The target is Ribonuclease P protein component 1 from Candidatus Micrarchaeota.

Target sequence: MLHELIGLYAKVIDCKDGSQIGIEGRVINETKNLLYLRHDSKTRKVVKKISKFRFSHDGDSFVVDGVEINFRPYERTEKALKFYKRRKLNK

Starting antibody Fv, each chain numbered sequentially from its own first residue: VH: EVQLVESGAEVKKPGASVKVSCKASGYTFTDSYIHWVRQAPGQRLEWMGWIKPESGHPKYSQKFQDRVTITRDTSASTAYMELSSLRSEDTAIYYCARYKIKILSRGGGGPYIEYFYWGQGTLVTVSS VL: QSALTQPASVSGSPGQSITISCTGTSSDVFFLDDVSWFQQHPGKAPKLMLYDVSKRPSGVSSRFSGSKSGNTASLTISGLQAEDEADYYCSSDGSGNNYVFGGGTKLTVL

The predicted pose of the binder on its target:
Amino acid sequence: MLHELIGLYAKVIDCKDGSQIGIEGRVINETKNLLYLRHDSKTRKVVKKISKFRFSHDGDSFVVDGVEINFRPYERTEKALKFYKRRKLNK
Amino acid sequence: EVQLVESGAEVKKPGASVKVSCKASGYTFTDSYIHWVRQAPGQRLEWMGWIKPESGHPKYSQKFQDRVTITRDTSASTAYMELSSLRSEDTAIYYCARYKIKILSRGGGGPYIEYFYWGQGTLVTVSS
Amino acid sequence: QSALTQPASVSGSPGQSITISCTGTSSDVFFLDDVSWFQQHPGKAPKLMLYDVSKRPSGVSSRFSGSKSGNTASLTISGLQAEDEADYYCSSDGSGNNYVFGGGTKLTVL
């Protein structure tokens, strides 16, 4: 679940690059450094490490600092388990 | 202590422009957004736009985008809102407000604190 | 008209609980997930009372609580006091980070 960001709906709620603030959409692709968000038939690239995101998953939403997801998809399993464990403990 | 001190009240004629300043203190000016919100006498709060002072990037309400310019001077810790082509219906109190989110947990998706602090407001009166 | 709809006024007696609603459209995926509430006394700047639907900033009384159900967010004030008489506004980040305020609700303490 948390090891795959593709399919989540996302909104850039803060970014050091002001032009990326407010970009939103369905995550359709991901690299180590970027999320690709699709909205209204447009795809935009967003830099993870300089951004804060709100994600929607199964009717819940949560805020993430992009530095915490700045890793390659295939590295995600170990890091996602730590990320998920911290989220559950902070509840 | 966070403070946002706005410039003094202004009286303007229709067709003129006004530039309101908002001097911030008590926090790092580039860590936050500055919103501009106005309120006509007896009426509702109306969002005009924001600026992210770190980048200087503004966002404008569609209603105001043709007449408003929001800027900042980071060396003076001051944001500015300029409204041009003033009309009588632009008579209002103009507020600036600091907005920031601080994410508390390391390792992602955790609780956060929101800061939302308002200046005292600047009365702008537009009369012929 | 505002994209967030509030009743124009509500009233209550000291000691009662009252609820102010804030209703918007359901088309936004993050609809009302980030609702904030502001209190404004006459002649004063607004003050943040709640954010993220239900969270209280430091220094805000626990008499103020918030919730969300469907396309409606709610502010509840328990143990109503005379100083609670004020205007109350909800707000949310709309699509593309276009901020929006509700129309405001005047609370009268009888």
């Amino acid at each position: 679940m948390l090891h795959e960001l593709i399919g989540l709906y996302a909104k850039v709620i803060d970014c050091k690059d002001g032009s990326q603030i407010g970009i939103e959409g369905r995550v359709i692709n991901e690299t180590k450094n970027l999320l690709y968000l699709r909205h209204d038939s447009k795809t935009r690239k967003v830099v993870k490490k300089i951004s804060k995101f709100r994600f929607s998953h199964d009717g819940d939403s949560f805020v993430v600092d992009g530095v915490e997801i700045n890793f390659r998809p295939y590295e995600r399993t170990e890091k996602a388990l730590k990320f998920y464990k911290r989220r559950k403990l902070n509840k | 202590e966070v403070q946002l001190v706005e410039s003094g009240a202004e009286v303007k004629k229709p067709g003129a422009s006004v530039k309101v300043s908002c001097k911030a203190s008590g926090y790092t000016f580039t860590d936050s957004y500055i919103h501009w919100v106005r309120q006509a006498p007896g009426q509702r709060l109306e969002w005009m736009g924001w600026i992210k002072p770190e980048s200087g990037h503004p966002k404008y309400s569609q209603k105001f985008q043709d007449r408003v310019t929001i800027t900042r001077d980071t060396s003076a810790s001051t944001a500015y809102m300029e409204l041009s082509s003033l009309r009588s219906e632009d008579t209002a109190i103009y507020y600036c407000a600091r907005y920031k989110i601080k994410i508390l947990s390391r390792g992602g998706g955790g609780p956060y604190i929101e800061y939302f602090y308002w200046g005292q407001g600047t009365l702008v009166t537009v009369s012929s | 008209q505002s994209a967030l709809t509030q009743p124009a006024s509500v009233s209550g007696s000291p000691g009662q609980s009252i609820t102010i609603s804030c209703t918007g459209t359901s088309s936004d995926v993050f609809f009302l997930d980030d609702v904030s509430w502001f209190q404004q006394h006459p002649g004063k700047a607004p003050k943040l009372m709640l954010y993220d639907v239900s969270k209280r900033p430091s220094g805000v009384s626990s008499r103020f609580s918030g919730s969300k159900s469907g396309n409606t967010a709610s502010l509840t004030i328990s143990g109503l006091q005379a100083e609670d008489e004020a205007d109350y506004y909800c707000s949310s980040d709309g699509s593309g980070n276009n901020y929006v305020f509700g129309g405001g609700t005047k609370l009268t303490v009888l």

Every structure and every verdict on binding given here comes out of structure prediction; none has been measured.

The first variant joins two light-chain mutations in CDR-L1, F30L + D33I. In the starting design, light-chain F30 packs against a broad patch of the target (Y9, A10, K11, R54, F55, S56 and S61), while light-chain D33 hydrogen-bonds to target S61. Predicted binding is essentially unchanged, and the starting design remains the reference. L30 keeps only Y9, whereas I33 settles against R54, S56 and G59. New contacts from heavy-chain CDR-H3, including a salt bridge between E114 and target R54, may offset what the smaller L30 gives up.

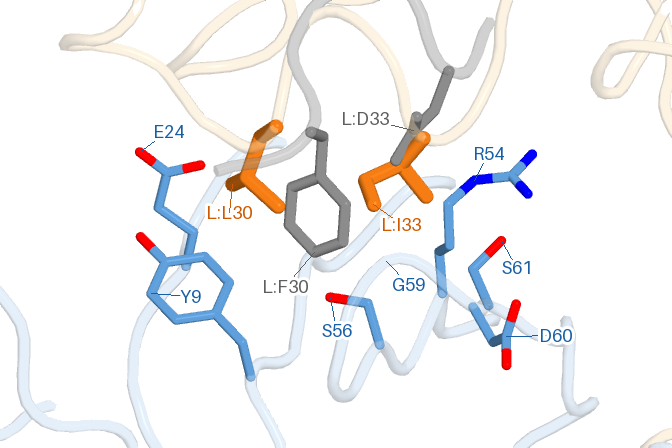
Light-chain F30L and D33I near target residues Y9, R54, S56, G59 and S61, with the old side chains in gray, the new ones in orange and the target's residues in blue. These views use one predicted model apiece and draw its polar contacts as dashes; the text follows the consensus of the predictions, so the two can differ.

The next variant carries heavy-chain I103T in CDR-H3 and light-chain N97Q in CDR-L3. I103 packs on target K52, V63 and D65; N97 hydrogen-bonds to K11 and to the backbone of V12, and rests on I21 and G22. The variant ranks far worse and is set aside. The model no longer places either new residue with confidence, so there are no new contacts to read. Threonine is more polar than isoleucine and probably suits V63 less well, but the two mutations cannot be separated.

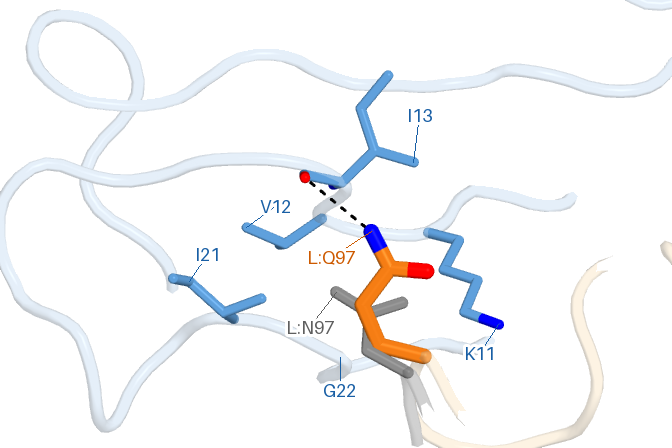
Light-chain N97Q beside target residues K11, V12, I21 and G22.

Heavy-chain R106W and light-chain G96I come next. R106, in CDR-H3, only grazes target E68 and R86, while G96, in CDR-L3, gives a backbone hydrogen bond to E24. The predicted effect is strongly negative, and the best design so far stands. Neither replacement is confidently positioned. Both side chains are bulky and nonpolar, and one or both may simply not fit; which matters more is unresolved.

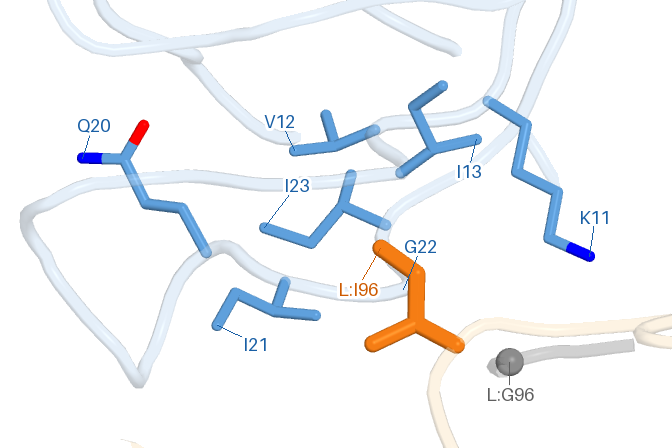
Light-chain G96I, laid onto the earlier design's pose, near target residues K11, I21, G22 and I23.

Another variant pairs heavy-chain E54Y in CDR-H2 with light-chain S95N in CDR-L3. E54 lies close to target K16 with little real contact, and S95 hydrogen-bonds to E24. This pair too ranks far worse and is not kept. The predicted placement dissolves, leaving no contacts to compare. Tyrosine removes a negative charge near a lysine, which may contribute, though the share owed to S95N is unknown.

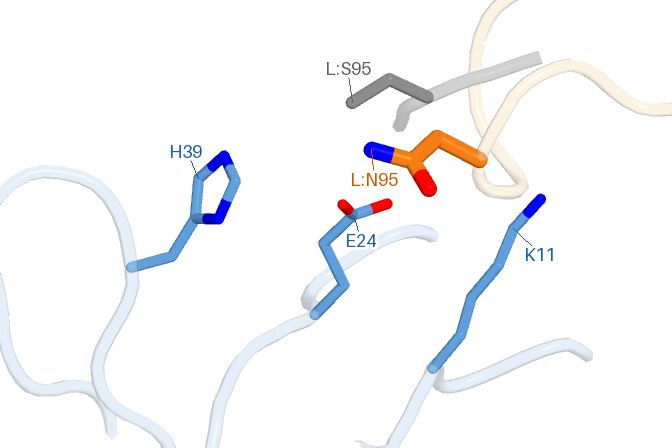
Light-chain S95N, laid onto the earlier design's pose, near target residues K11, E24 and H39.

Heavy-chain R106Y + light-chain F30Q returns to two positions already seen: the arginine that skims E68 and R86, and the phenylalanine with its wide patch around Y9, R54 and F55. Predicted binding is sharply reduced, so the starting design is still the one to beat. Neither new residue has a reliable position. A polar glutamine is probably a poor substitute for an aromatic ring in such a packed spot, but the loss of the arginine's positive charge near E68 could matter as well.

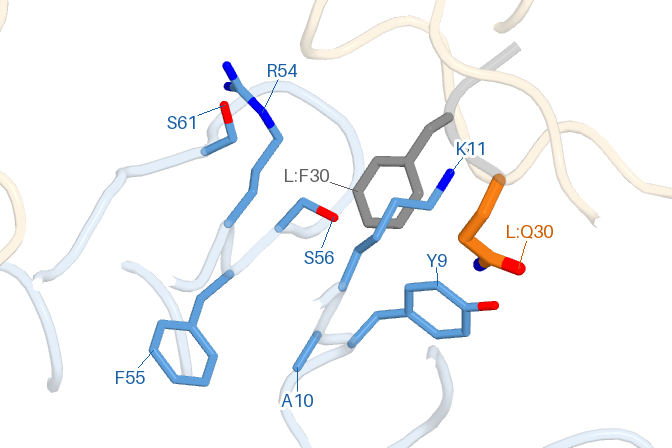
Light-chain F30Q near target residues Y9, K11, R54, F55 and S61.

The following variant combines heavy-chain H57Y in CDR-H2 with light-chain D33N in CDR-L1. H57 packs on target G18 and hydrogen-bonds to its backbone; D33 packs on S61 and hydrogen-bonds to it. The variant ranks better and becomes the best design so far. Y57 loses the hydrogen bond but packs on both G18 and S19, and N33 stays against S61 without its hydrogen bond. Elsewhere, light-chain D34 and D93 form salt bridges with target R54 and K11. Tyrosine's larger aromatic surface may help at position 57, although the gain belongs to the pair.

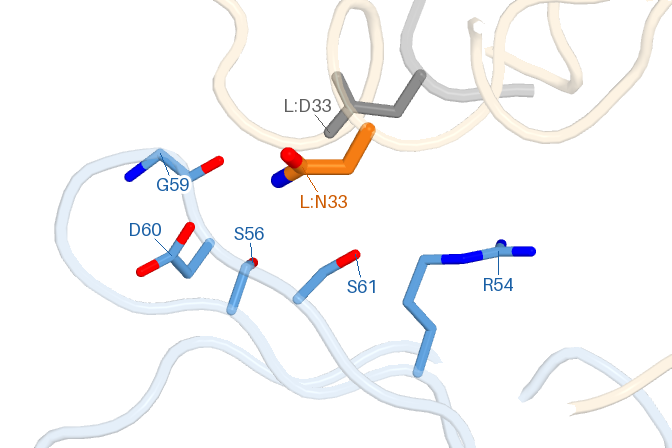
Light-chain D33N near target residues R54, S56, G59 and S61.

On that background, heavy-chain P111D in CDR-H3 is joined to light-chain D34E in CDR-L1. P111 has no steady contact with the target here, while D34 packs on R54 and forms a salt bridge with it. The ranking hardly moves, and the best design so far is retained. D111 is equally idle. E34 still packs on R54, though the salt bridge is no longer seen; since both side chains are acidic, attraction to the arginine may largely persist.

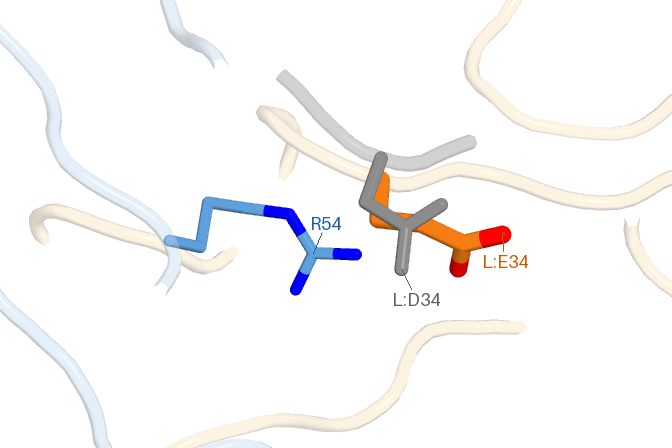
Light-chain D34E beside target residue R54.

Two hydrogen-bonding side chains change in heavy-chain Y33F + light-chain N97G. Y33, in CDR-H1, packs on target D14 and I21 and hydrogen-bonds to D14; N97 bonds to K11 and the backbone of V12 while resting on I21 and G22. Predicted binding is improved, and this variant is carried forward. F33 keeps the packing on D14 and I21 but not the hydrogen bond, and G97 merely brushes I21 and G22. The salt bridge from light-chain D93 to K11 also disappears. The contacts, which mostly shrink, do not explain the gain.

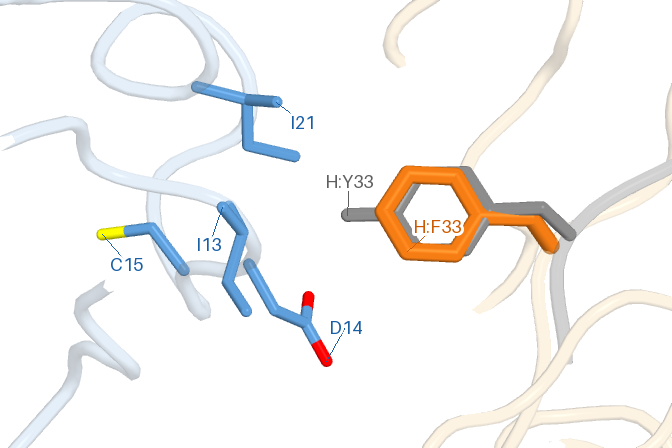
Heavy-chain Y33F near target residues I13, D14, C15 and I21.

Heavy-chain Y57Q + I101E alters CDR-H2 and CDR-H3 together. Y57 packs on target G18 and S19, and I101 makes a backbone hydrogen bond to K52. The result ranks far worse, and the best design so far is left as it was. The pose is lost at both positions. Glutamine lacks tyrosine's aromatic ring, and glutamate puts a charge where a nonpolar side chain stood; either change, or both, may be to blame.

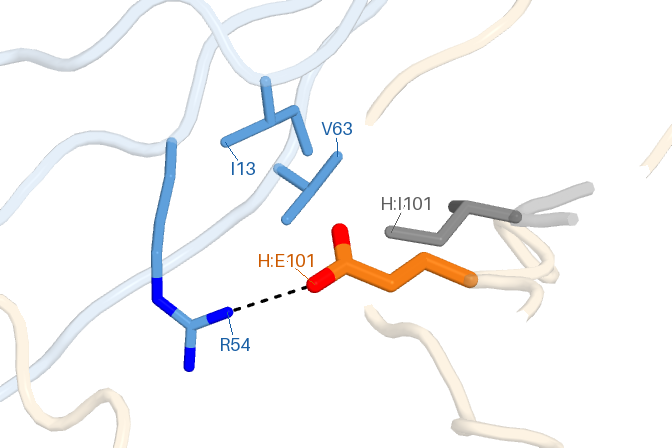
Heavy-chain I101E near target residues I13, R54 and V63.

In CDR-H3, the heavy-chain mutations S105V + G107I are tried together. S105 has no steady partner on the target, and G107 gives a backbone hydrogen bond to E68. Predicted binding is about the same, so nothing is carried forward. V105 only skims R86, and the backbone bond of residue 107 now goes to R86 instead of E68, while a backbone pairing between heavy-chain G109 and target V63 is lost. One backbone contact seems to stand in for another.

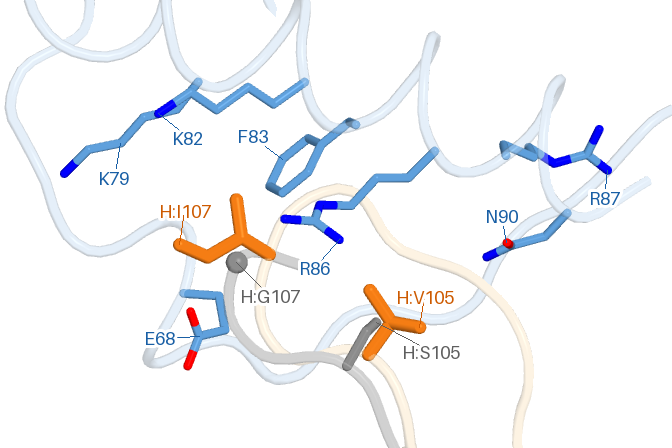
Heavy-chain G107I and S105V near target residues E68, F83, R86 and N90.

Heavy-chain S55Y + Y57Q moves a tyrosine from one CDR-H2 position to another. S55 lightly touches target K16 and G18; Y57 packs on G18 and S19. The variant ranks worse, and the best design so far holds its place. Y55 does pack on D17 and G18, but Q57 finds no steady contact. New salt bridges from heavy-chain R106 to E68 and E114 to R54 do not make up the difference. The lost aromatic contact at 57 is a plausible cause, not a proven one.

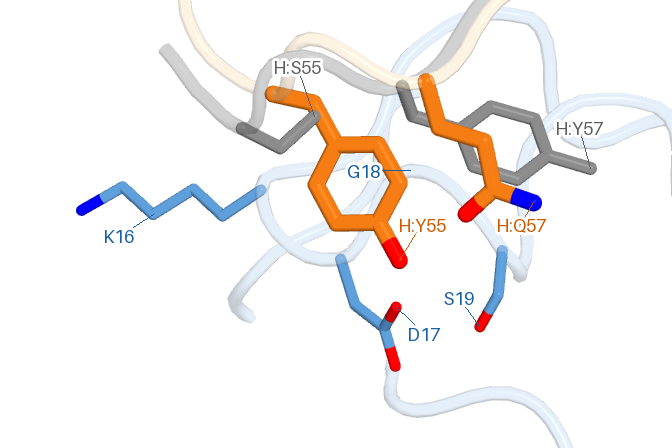
Heavy-chain S55Y and Y57Q near target residues K16, D17, G18 and S19.

Next come heavy-chain F33L in CDR-H1 and G108L in CDR-H3. F33 packs on target D14 and I21, and G108 passes close to V64, E68 and F83 without firm contact. The predicted effect is positive, making this the new best design so far. L33 only grazes I21, but L108 packs on V64. In CDR-H2, K52 now also packs on G18 and I21, and E54 on K16. A nonpolar side chain meeting V64 is a reasonable source of the gain, though F33L is not excluded.

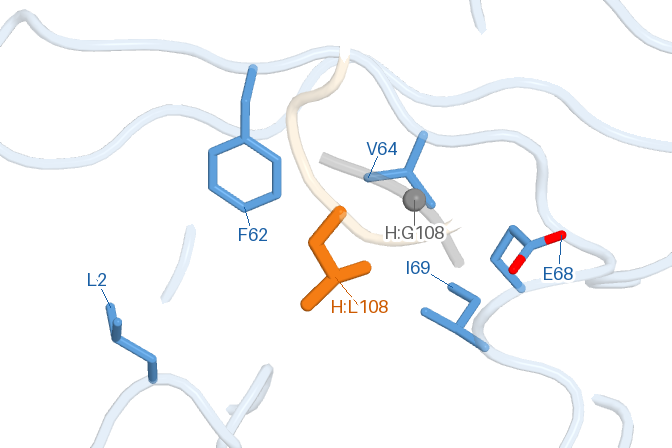
Heavy-chain G108L near target residues L2, F62, V64 and E68.

Heavy-chain Y57L + L108V tests other nonpolar side chains at two contact positions: Y57 packs on target G18 and S19, and L108 on V64. Predicted binding is greatly reduced, and the variant is dropped. Yet L57 still packs on G18 and S19, and V108 reaches F62, V64 and F83. What vanishes are two hydrogen bonds, from S55 to the backbone of G18 and from Y112 to R54. Those losses may contribute, but the local contacts alone do not account for so large a drop.

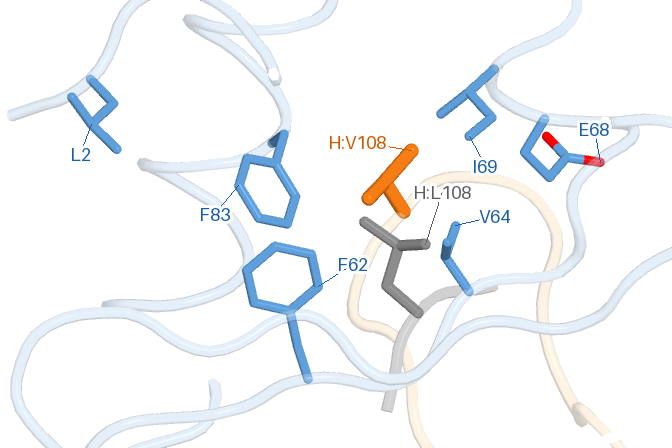
Heavy-chain L108V near target residues F62, V64, E68 and F83.

In heavy-chain L33K + G109I, the first residue lightly touches target I21 and the second lies near F62, V63 and V64. This variant ranks far worse, so the best design so far is unchanged. K33 gains only slight contact with I13 and I21, while I109 packs on F62. The hydrogen bonds from S55 to G18 and from the backbone of I101 to K52 are gone. A charged lysine is an awkward neighbor for two isoleucines, which may be part of the reason.

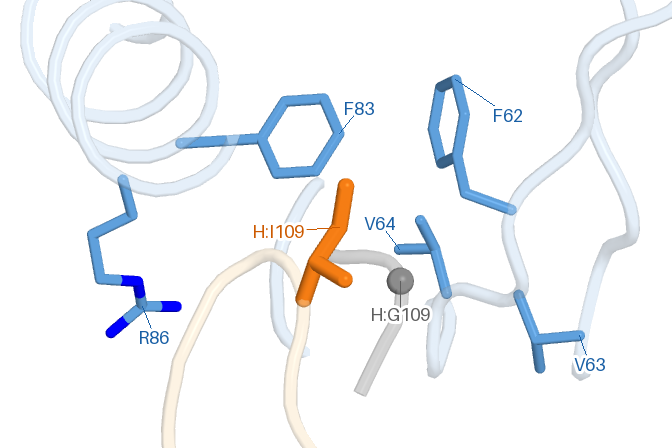
Heavy-chain G109I near target residues F62, V63, V64 and R86.

The last variant pairs heavy-chain E54K with light-chain N33G. E54 packs on target K16, and N33 sits loosely near R54, S56, G59 and S61. It ranks worse and is not adopted. K54 still packs on K16, but now like charge faces like charge, a likely penalty; G33, with no side chain to offer, barely meets S61.

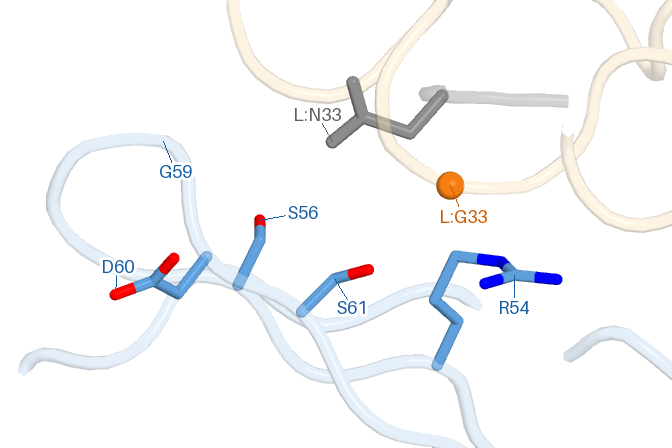
Light-chain N33G near target residues R54, S56, G59 and S61.

The overall best is therefore the variant that introduced F33L + G108L. It differs from the start by heavy-chain Y33L, H57Y and G108L and light-chain D33N and N97G, and it is predicted to rank far better than the starting design.

Final design: VH: EVQLVESGAEVKKPGASVKVSCKASGYTFTDSLIHWVRQAPGQRLEWMGWIKPESGYPKYSQKFQDRVTITRDTSASTAYMELSSLRSEDTAIYYCARYKIKILSRGLGGPYIEYFYWGQGTLVTVSS VL: QSALTQPASVSGSPGQSITISCTGTSSDVFFLNDVSWFQQHPGKAPKLMLYDVSKRPSGVSSRFSGSKSGNTASLTISGLQAEDEADYYCSSDGSGGNYVFGGGTKLTVL

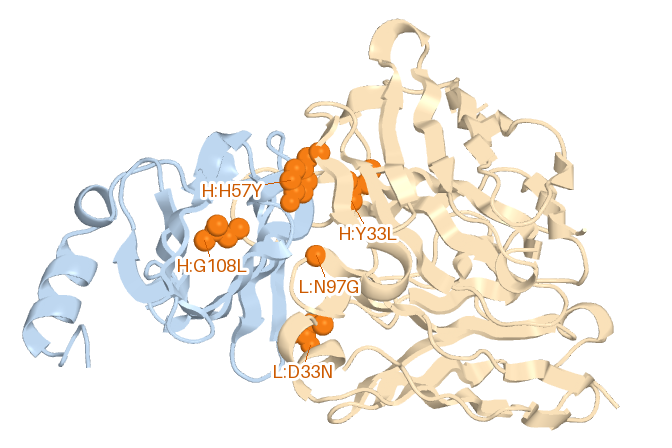
The whole final complex, with the target in pale blue, the binder in pale orange and the side chains that differ from the start as orange spheres.

Taken together, the predictions favor a binder that matches this target's charges and covers its nonpolar patches. In heavy-chain CDR-H2, K52 pairs with target D14, W50 packs on I21, and an acidic residue at 54 suits K16; both replacements of E54 accompany losses. Tyrosine looks best at 57, against G18 and S19, since glutamine and leucine there each appear only in variants that fall back, always with a partner mutation. In CDR-H3, I103 covers V63 and V64, and leucine at 108 adds to that packing. Position 33 of the heavy chain tolerates a nonpolar residue, while lysine there coincides with a large loss. On the light chain, acidic residues at 34 and 93 answer R54 and K11, and G94 and G96 contribute backbone hydrogen bonds to K11 and E24. The changes to avoid are bulk at light-chain 96, a polar side chain at light-chain 30, and aromatic replacements of heavy-chain R106, which lies against E68. Because every variant changes two residues at once, these remain leanings, not isolated effects.